# An antibody Fv against a Pasteurellaceae HMA domain

A cysteine in a loop just ahead of a helix marks this site, the first of a pair in the Cys-X-X-Cys motif typical of heavy-metal-associated (HMA) domains. The target is an HMA domain-containing protein from Pasteurellaceae, and the binder is an antibody Fv.

Target sequence: MKKLIQFPVYVTLFCVMLLNPLHATENNEKHVVIQIKEMTCQLCAYLVNKALRDVKGVISTKASIKEHQVQVIAESDVDNETLKAAIYKLNYTPEIVSTEN

Starting design: VH: EVQLQQSGPELEKPGASVKISCMASGYTSTLALMNWVKQSNGKSLEWIGNILTSNGYTRYNQKFKDKATLTVDKSSSTAYMQLKSLTSEDSAVYYCAREEQDEEELDSDVYWGQGTSVTVSS VL: DIVMTQSPATLSVTPGDRVSLSCRASQSILFLLHWYQQKSHESPRLLIKYTSESGIPSRFSGSGSGSDFTLSINSVEPEDVGVYYCQNIYLQPVTFGSGTKLEIK

Predicted structure:
Amino acid sequence: MKKLIQFPVYVTLFCVMLLNPLHATENNEKHVVIQIKEMTCQLCAYLVNKALRDVKGVISTKASIKEHQVQVIAESDVDNETLKAAIYKLNYTPEIVSTEN
Amino acid sequence: EVQLQQSGPELEKPGASVKISCMASGYTSTLALMNWVKQSNGKSLEWIGNILTSNGYTRYNQKFKDKATLTVDKSSSTAYMQLKSLTSEDSAVYYCAREEQDEEELDSDVYWGQGTSVTVSS
Amino acid sequence: DIVMTQSPATLSVTPGDRVSLSCRASQSILFLLHWYQQKSHESPRLLIKYTSESGIPSRFSGSGSGSDFTLSINSVEPEDVGVYYCQNIYLQPVTFGSGTKLEIK
């Protein structure tokens, strides 16, 4: 019962759509969580937010002293290494925890 | 009002250790940095490091990393600084300074203890 | 480390004088500088926050940005005698200037 024939047109279209998982639209956003152990003060959080918001394509940031983390919403084509570079300039040590597209 | 009470003067011999306490009262936020600062007679102030009172996370000036150890006891609202392997160069007044934190606004008030004199003599 | 350079080291004045104390950072620290006042036998006291937030009393004011900062006293009073320190709060380690001693002639 290779009734895969029951999927002639629809399955082909779905398979084509599923076979392009890395093709993102230009306006797709990503959510990046960055661990920054040095972020222990309000000024530290302010500086992290400011440094990240100055990166082209960063949409919003939310730093947390309690979690030692910043949540970043950015355009999907923003390189995570560019985000880390902005934080390195503060003499902090960023580590990517997660990235969700 | 936030008040910081430091432990009394210390007179020690070279090679000894000393532990200075700093008890905080009158604060409304538990999210604070306790900074420690050294002042030698006739010298500028030197930042030793700080400790986040909520979880004990520490940061040190590299100059003092092998000299000072910072701890907190949340139940007594007391921060501690231990100085080890004392030499005459450690003779100074040591201050604790509590830096209040606010995750919503950049509004940092700093409150200082009265200072603790440490004298290291042969 | 960011080096904070204060000048002059000592400032001798007459009550009522307008004075300016200079603080220069070895690199830009944006607006992230505090000024402290320390009177004889006292702890430092936070005088001016973030370059220019008004301290008490109002005769004290701060200005500057980047690497050049000024503390101004528009009419010095005898109680202002003491040492004034600037503090970098931008990058760690936190660093202080060597201080300007204000004294009455």

All structures and binding changes here are computed predictions, not measurements. Binder residues carry H: for the heavy chain or L: for the light chain, target residues have no prefix, and numbering is sequential along each chain. Each round alters the current lead, the best design so far, beginning with a starting design that has no reliable modelled pose.

## The helix face and the edges of the site

Is H:Asn55Asp/L:Leu32Phe predicted to bind worse than the starting design? No, it is predicted to bind far better and becomes the current lead. A definite pose appears, in which H:Asp55 in CDR-H2 hydrogen-bonds to His68 on a target strand, and L:Phe32 in CDR-L1 rests against Leu43, Tyr46 and Leu47 on the helix. A carboxylate suits a histidine partner and an aromatic ring suits a hydrophobic patch, but this round cannot divide the credit.

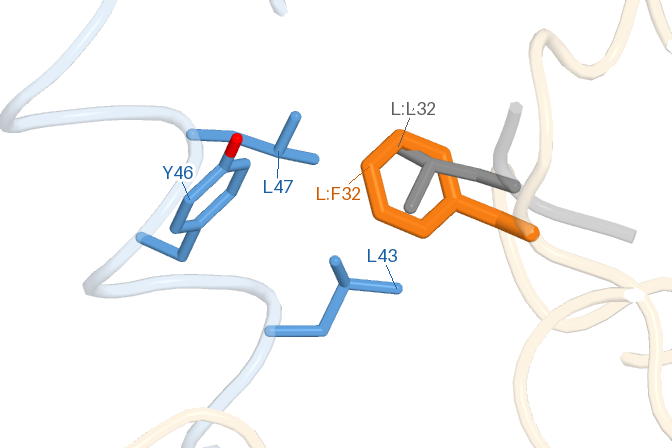
L:Leu32Phe beside target Leu43, Tyr46 and Leu47, with the old side chain gray, the new one orange and the target's residues blue. Throughout, dashed lines are the polar contacts of just the one model drawn; the text goes by what most predictions agree on, which may be fewer bonds.

What does H:Glu99Tyr do to predicted affinity? Nothing meaningful, and the current lead stands. This CDR-H3 position makes no lasting contact as either glutamate or tyrosine, which probably explains why trading a charge for a ring matters so little.

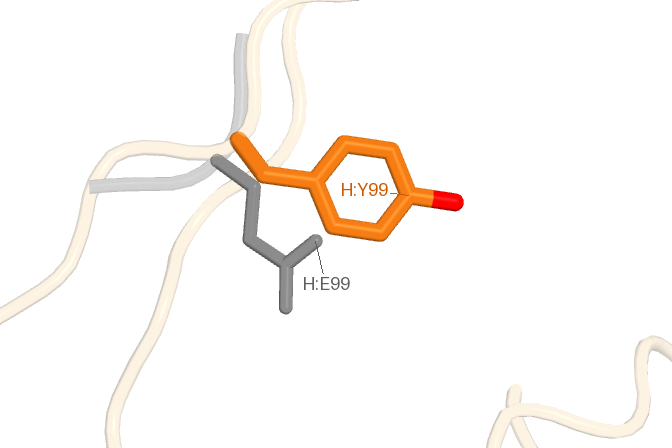
H:Glu99Tyr, with no target residue close enough to draw.

Does L:Val94Thr reduce the computed affinity? No, it leaves it about the same and is not kept. Threonine adds a hydroxyl while keeping valine's shape, and neither residue engages the target steadily from this spot in CDR-L3.

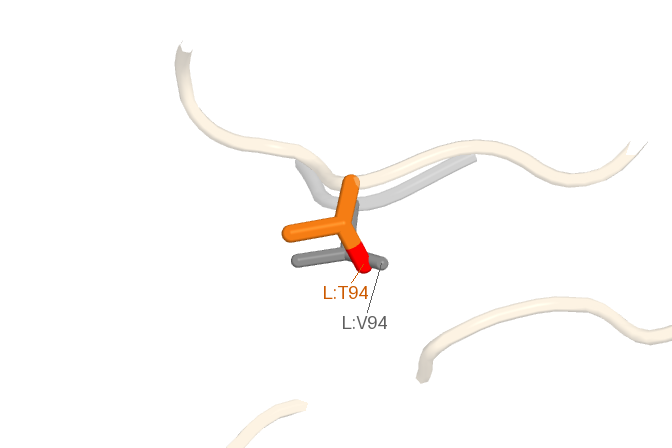
L:Val94Thr, with no target residue near enough to show.

What is the net effect of H:Glu99Tyr/L:Ile29Asp/L:Gln92Val? A net gain in predicted binding, so all three replacements enter the current lead. None of these positions, in CDR-H3, CDR-L1 and CDR-L3, holds a steady contact before or after. Elsewhere, H:Gln101 gains a hydrogen bond to the Thr40 backbone, H:Leu31 shifts from Ile65 to Lys66, and L:Phe32 lets go of Leu47. The benefit may come indirectly, through loop shape. H:Glu99Tyr alone was neutral, so the light-chain replacements or the combination presumably matter.

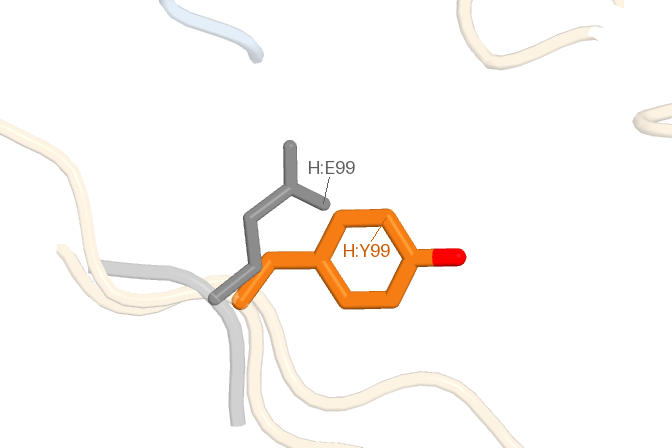
H:Glu99Tyr, with no target residue within drawing range.

## The loops around Thr40 and Lys66

Is H:Leu31Gly/H:Leu33Trp/L:Tyr50His expected to be a worse binder than the current lead? Yes, far worse, and it is dropped. In the lead, the CDR-H1 residues H:Leu31 and H:Leu33 respectively lean on Lys66 and graze Thr40 and Cys41, while L:Tyr50 in CDR-L2 brushes Gln42. The variant has no dependable pose. Glycine removes a packing side chain and tryptophan may crowd the cysteine loop, though no single cause is isolated.

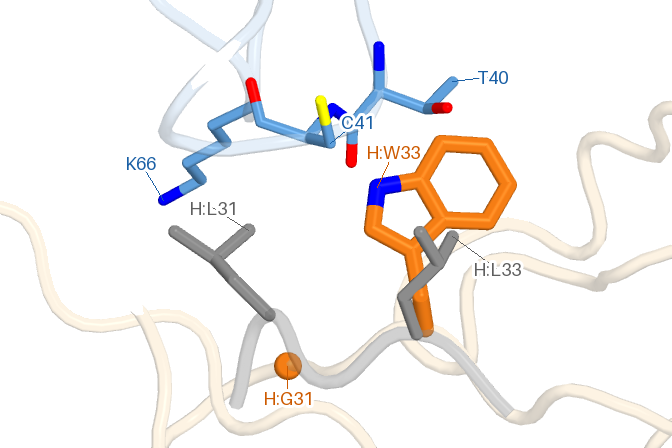
H:Leu33Trp and H:Leu31Gly near target Thr40, Cys41 and Lys66, with the variant laid onto the earlier design's pose.

What does H:Tyr57Ser do to modelled affinity? It lowers it sharply, and the lead is unchanged. H:Tyr57 in CDR-H2 lies across Lys37, Glu38, Thr40 and His68, whereas serine only skims Thr40 and His68. H:Leu52 also loses Thr40, although H:Leu33 settles against it and H:Leu31 reaches Ile65. Serine seems too small to cover a surface that a broad ring spans.

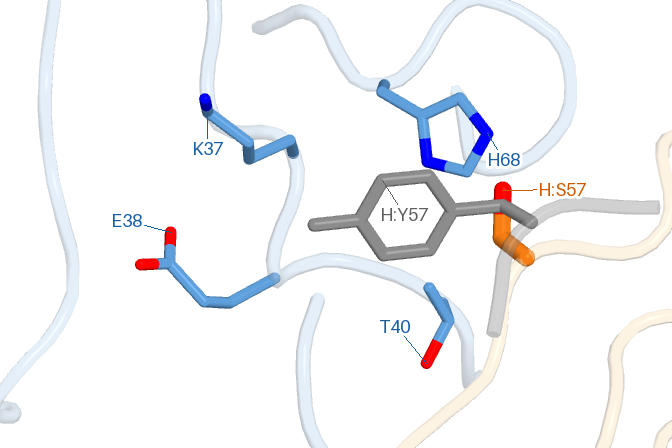
H:Tyr57Ser beside target Lys37, Glu38, Thr40 and His68.

Does H:Tyr57Phe/H:Ser108Asn/L:Tyr90Lys reduce predicted affinity? Yes, it does, and it is set aside. H:Phe57 keeps Lys37, Thr40 and His68 but loses Glu38, perhaps for want of the hydroxyl. In CDR-L3, L:Tyr90 covers Leu43 and Leu47, while lysine retains only Leu47 and brings a charge to a hydrophobic patch. Either change could hurt. H:Asn108 in CDR-H3 grazes Gln42 just as serine does, and H:Leu33 moves onto Thr40.

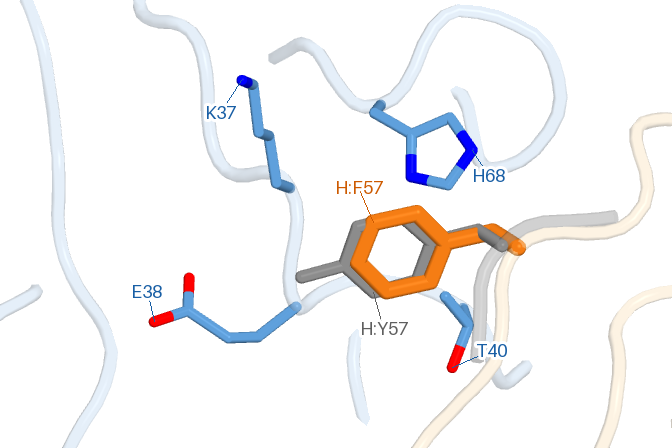
H:Tyr57Phe with target Lys37, Glu38, Thr40 and His68.

What is the net effect of H:Leu31Tyr/H:Asp107Gln/L:Tyr50Asn? A net loss in computed binding, so the lead stays. The new residues all lack steady contacts: gone are the packing of H:Leu31 on Lys66, the backbone hydrogen bond from H:Asp107 to Gln42, and the light touch of L:Tyr50 on Gln42. H:Glu103 also leaves Ser64 and H:Leu106 leaves Gln42, while H:Leu33 gains packing on Thr40. This suggests a general loosening of CDR-H3, which cannot be assigned to one replacement.

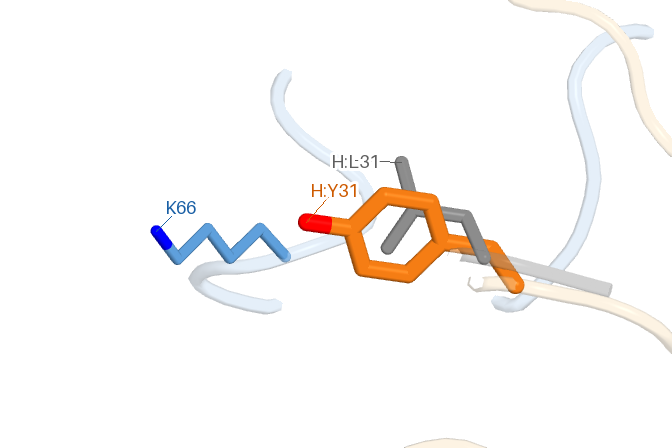
H:Leu31Tyr near target Lys66.

## CDR-H2 and the surface around His68

Does H:Tyr57Arg make a worse binder in the model? Yes, much worse, and it is discarded. The tyrosine's packing from Lys37 to His68 gives way to no trustworthy pose at all. Arginine might be expected to pair with Glu38, but it is flexible and would bring positive charge near Lys37 and Lys66. Together with the serine result, this suggests that length cannot stand in for the tyrosine ring.

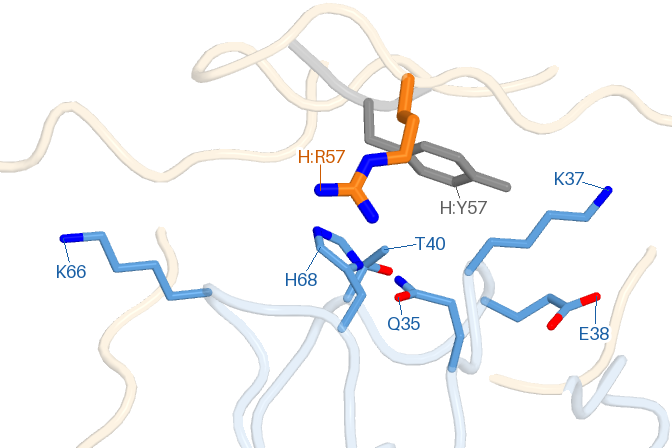
H:Tyr57Arg among target Gln35, Lys37, Glu38, Thr40, Lys66 and His68.

What does H:Leu52Phe/H:Tyr57Asn do to the expected affinity? It lowers it greatly, and neither replacement is kept. In the lead, H:Leu52 in CDR-H2 nestles against Thr40 and Ile65, near the tyrosine's patch. The variant cannot be placed with confidence. A small polar residue at H:57 probably shares serine's shortcoming, so the effect of the bulkier H:Phe52 remains unknown.

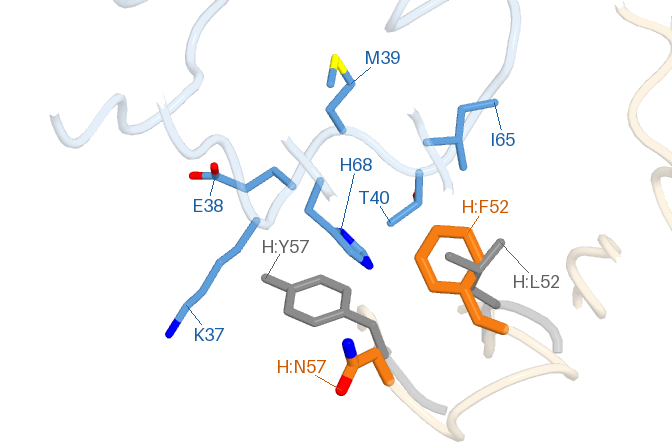
H:Tyr57Asn and H:Leu52Phe by target Lys37, Glu38, Met39, Thr40, Ile65 and His68, with the variant laid onto the earlier design's pose.

Does H:Asp55Ser/H:Ser108Thr reduce modelled affinity? Yes, by a large margin, and the lead holds. The contacts do not explain it: H:Ser55 still hydrogen-bonds to His68, H:Thr108 still brushes Gln42, and H:Leu33 gains packing on Thr40. The negative charge of aspartate may matter near His68 and Lys66, which would also fit the uncertain starting pose with neutral asparagine. A cost from the branched threonine cannot be excluded.

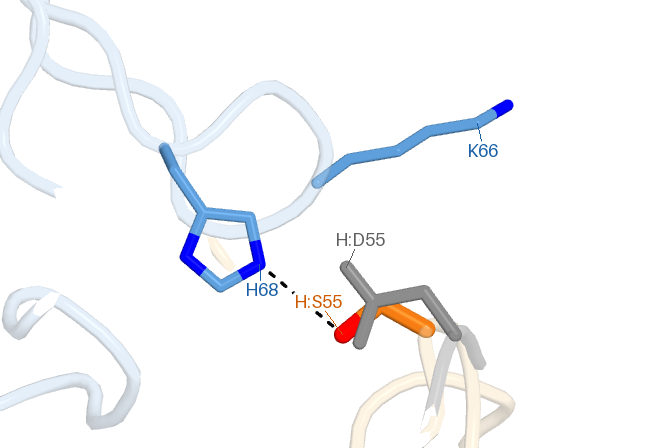
H:Asp55Ser beside target Lys66 and His68.

What is the net effect of H:Tyr57Trp/L:Tyr50His/L:Tyr90Phe? A large net loss in predicted binding, and the variant is left behind. H:Trp57 reaches the same residues as tyrosine. L:Phe90 keeps Leu43 and Leu47 and adds a backbone hydrogen bond to the target's Tyr92. Only the faint contact of L:50 with Gln42 disappears, too little to account for the result. L:Tyr50His has now appeared in two much weaker predictions, but never alone.

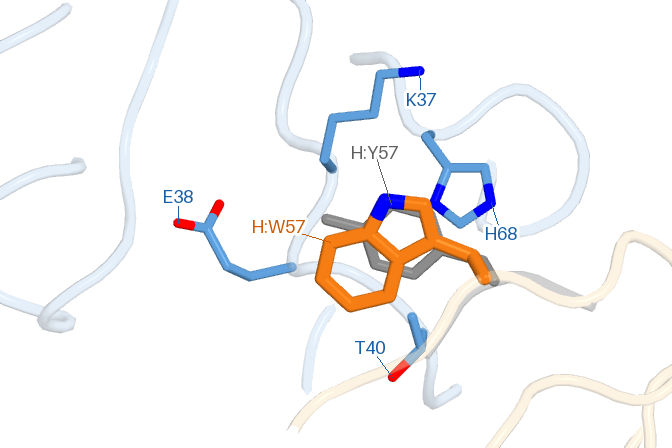
H:Tyr57Trp with target Lys37, Glu38, Thr40 and His68, the old binder laid onto the new pose.

## The light chain along the helix

Is the binder predicted to be worse after L:Phe31Arg? Yes, it is, so phenylalanine stays. L:Phe31 in CDR-L1 sits against Leu47, while arginine finds no stable partner. H:Glu103 also loses its hydrogen bond to Ser64, although H:Leu33 packs against Thr40. A charged side chain is probably a poor match for the leucine, especially with the target's Lys50 nearby.

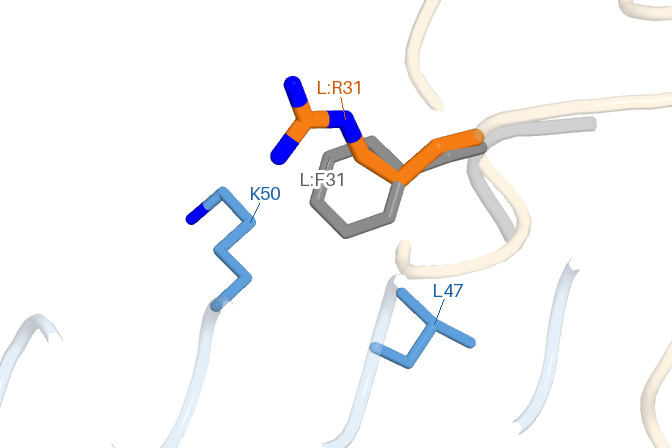
L:Phe31Arg near target Leu47 and Lys50.

What does H:Leu31Val/L:Phe31Tyr/L:Tyr90Ala do to computed affinity? It lowers it, and the lead remains. H:Val31 keeps Lys66 and adds Ile65, but L:Tyr31 loses Leu47, and L:Ala90 trades the ring's cover of both leucines for a slight touch on Leu43. H:Asp107 and H:Ser108 form new hydrogen bonds to Gln42, and H:Gln101 meets Ile65. Meanwhile, bonds break from H:Arg59 to the Glu38 backbone, H:Gln101 to the Thr40 backbone and H:Glu103 to Ser64. Uncovering the helix leucines is a plausible cost, though it is not isolated.

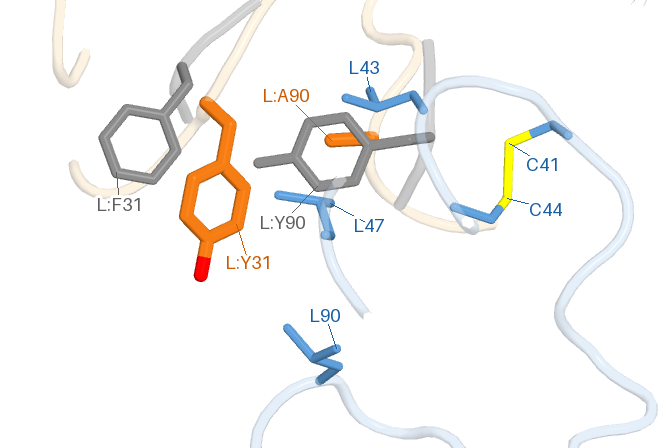
L:Tyr90Ala and L:Phe31Tyr with target Cys41, Leu43, Cys44, Leu47 and Leu90.

Does L:Phe32Ala reduce predicted affinity? No, it raises it, and the variant becomes the current lead. L:Phe32 rests on Leu43, whereas alanine has no steady contact. However, the neighboring L:Phe31 now extends over Leu43 and Tyr46 as well as Leu47, and H:Leu33 packs against Thr40. Removing one ring apparently gives the other room to fit the helix. The first round's gain therefore cannot be read as a need for phenylalanine at L:32.

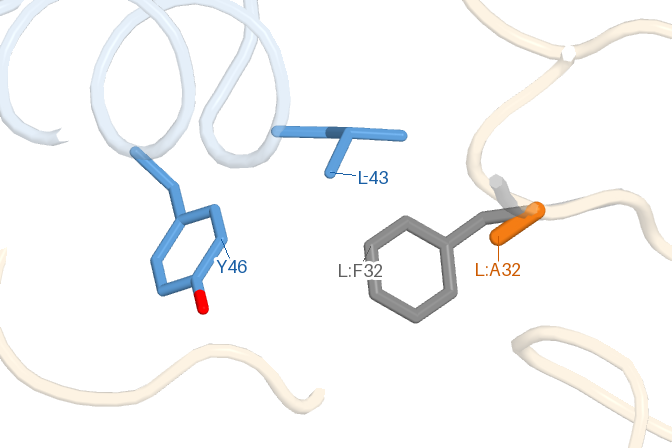
L:Phe32Ala beside target Leu43 and Tyr46.

## The whole interface

The best design overall is this last lead, which differs from the start by H:Asn55Asp/H:Glu99Tyr/L:Ile29Asp/L:Leu32Ala/L:Gln92Val. It has a confident modelled interface and is predicted to bind far better than the starting design.

Final design: VH: EVQLQQSGPELEKPGASVKISCMASGYTSTLALMNWVKQSNGKSLEWIGNILTSDGYTRYNQKFKDKATLTVDKSSSTAYMQLKSLTSEDSAVYYCARYEQDEEELDSDVYWGQGTSVTVSS VL: DIVMTQSPATLSVTPGDRVSLSCRASQSDLFALHWYQQKSHESPRLLIKYTSESGIPSRFSGSGSGSDFTLSINSVEPEDVGVYYCQNIYLVPVTFGSGTKLEIK

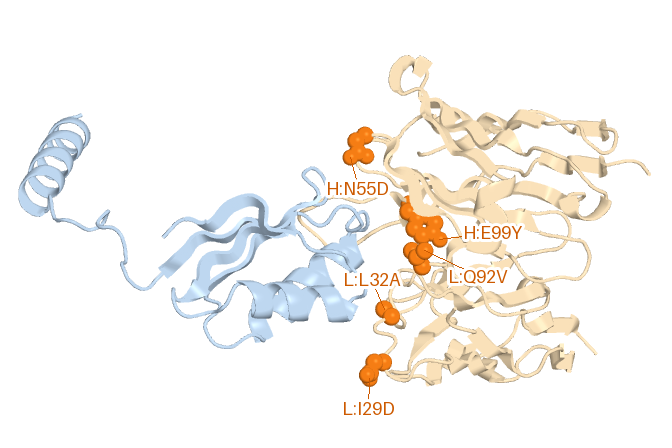
The whole final complex, with the target pale blue, the binder pale orange and the side chains that differ from the start as orange spheres.

On the strand and loop side, the predictions favor tyrosine at H:57, spanning Lys37, Glu38, Thr40 and His68. They also favor aspartate at H:55 facing His68, although that position was never varied alone. Leucines at H:31, H:33 and H:52 provide moderate-sized packing against Lys66, Thr40, Cys41 and Ile65.

Between the two sides, CDR-H3 supplies polar contacts. H:Gln101 bonds to the backbone of Thr40 and Gln42, H:Glu103 to Ser64 and the backbone of Ile65 and Lys66, and the backbone of H:Asp102, H:Glu105 and H:Asp107 to Gln42.

On the helix, the predictions favor hydrophobic cover for Leu43, Tyr46 and Leu47: rings at L:31 and L:90, supported by L:Ile89 and H:Leu106, with a small residue at L:32. They argue most directly against serine or arginine at H:57 and arginine at L:31, and more tentatively against losing the charge at H:55, shrinking or charging L:90, or replacing L:Tyr50.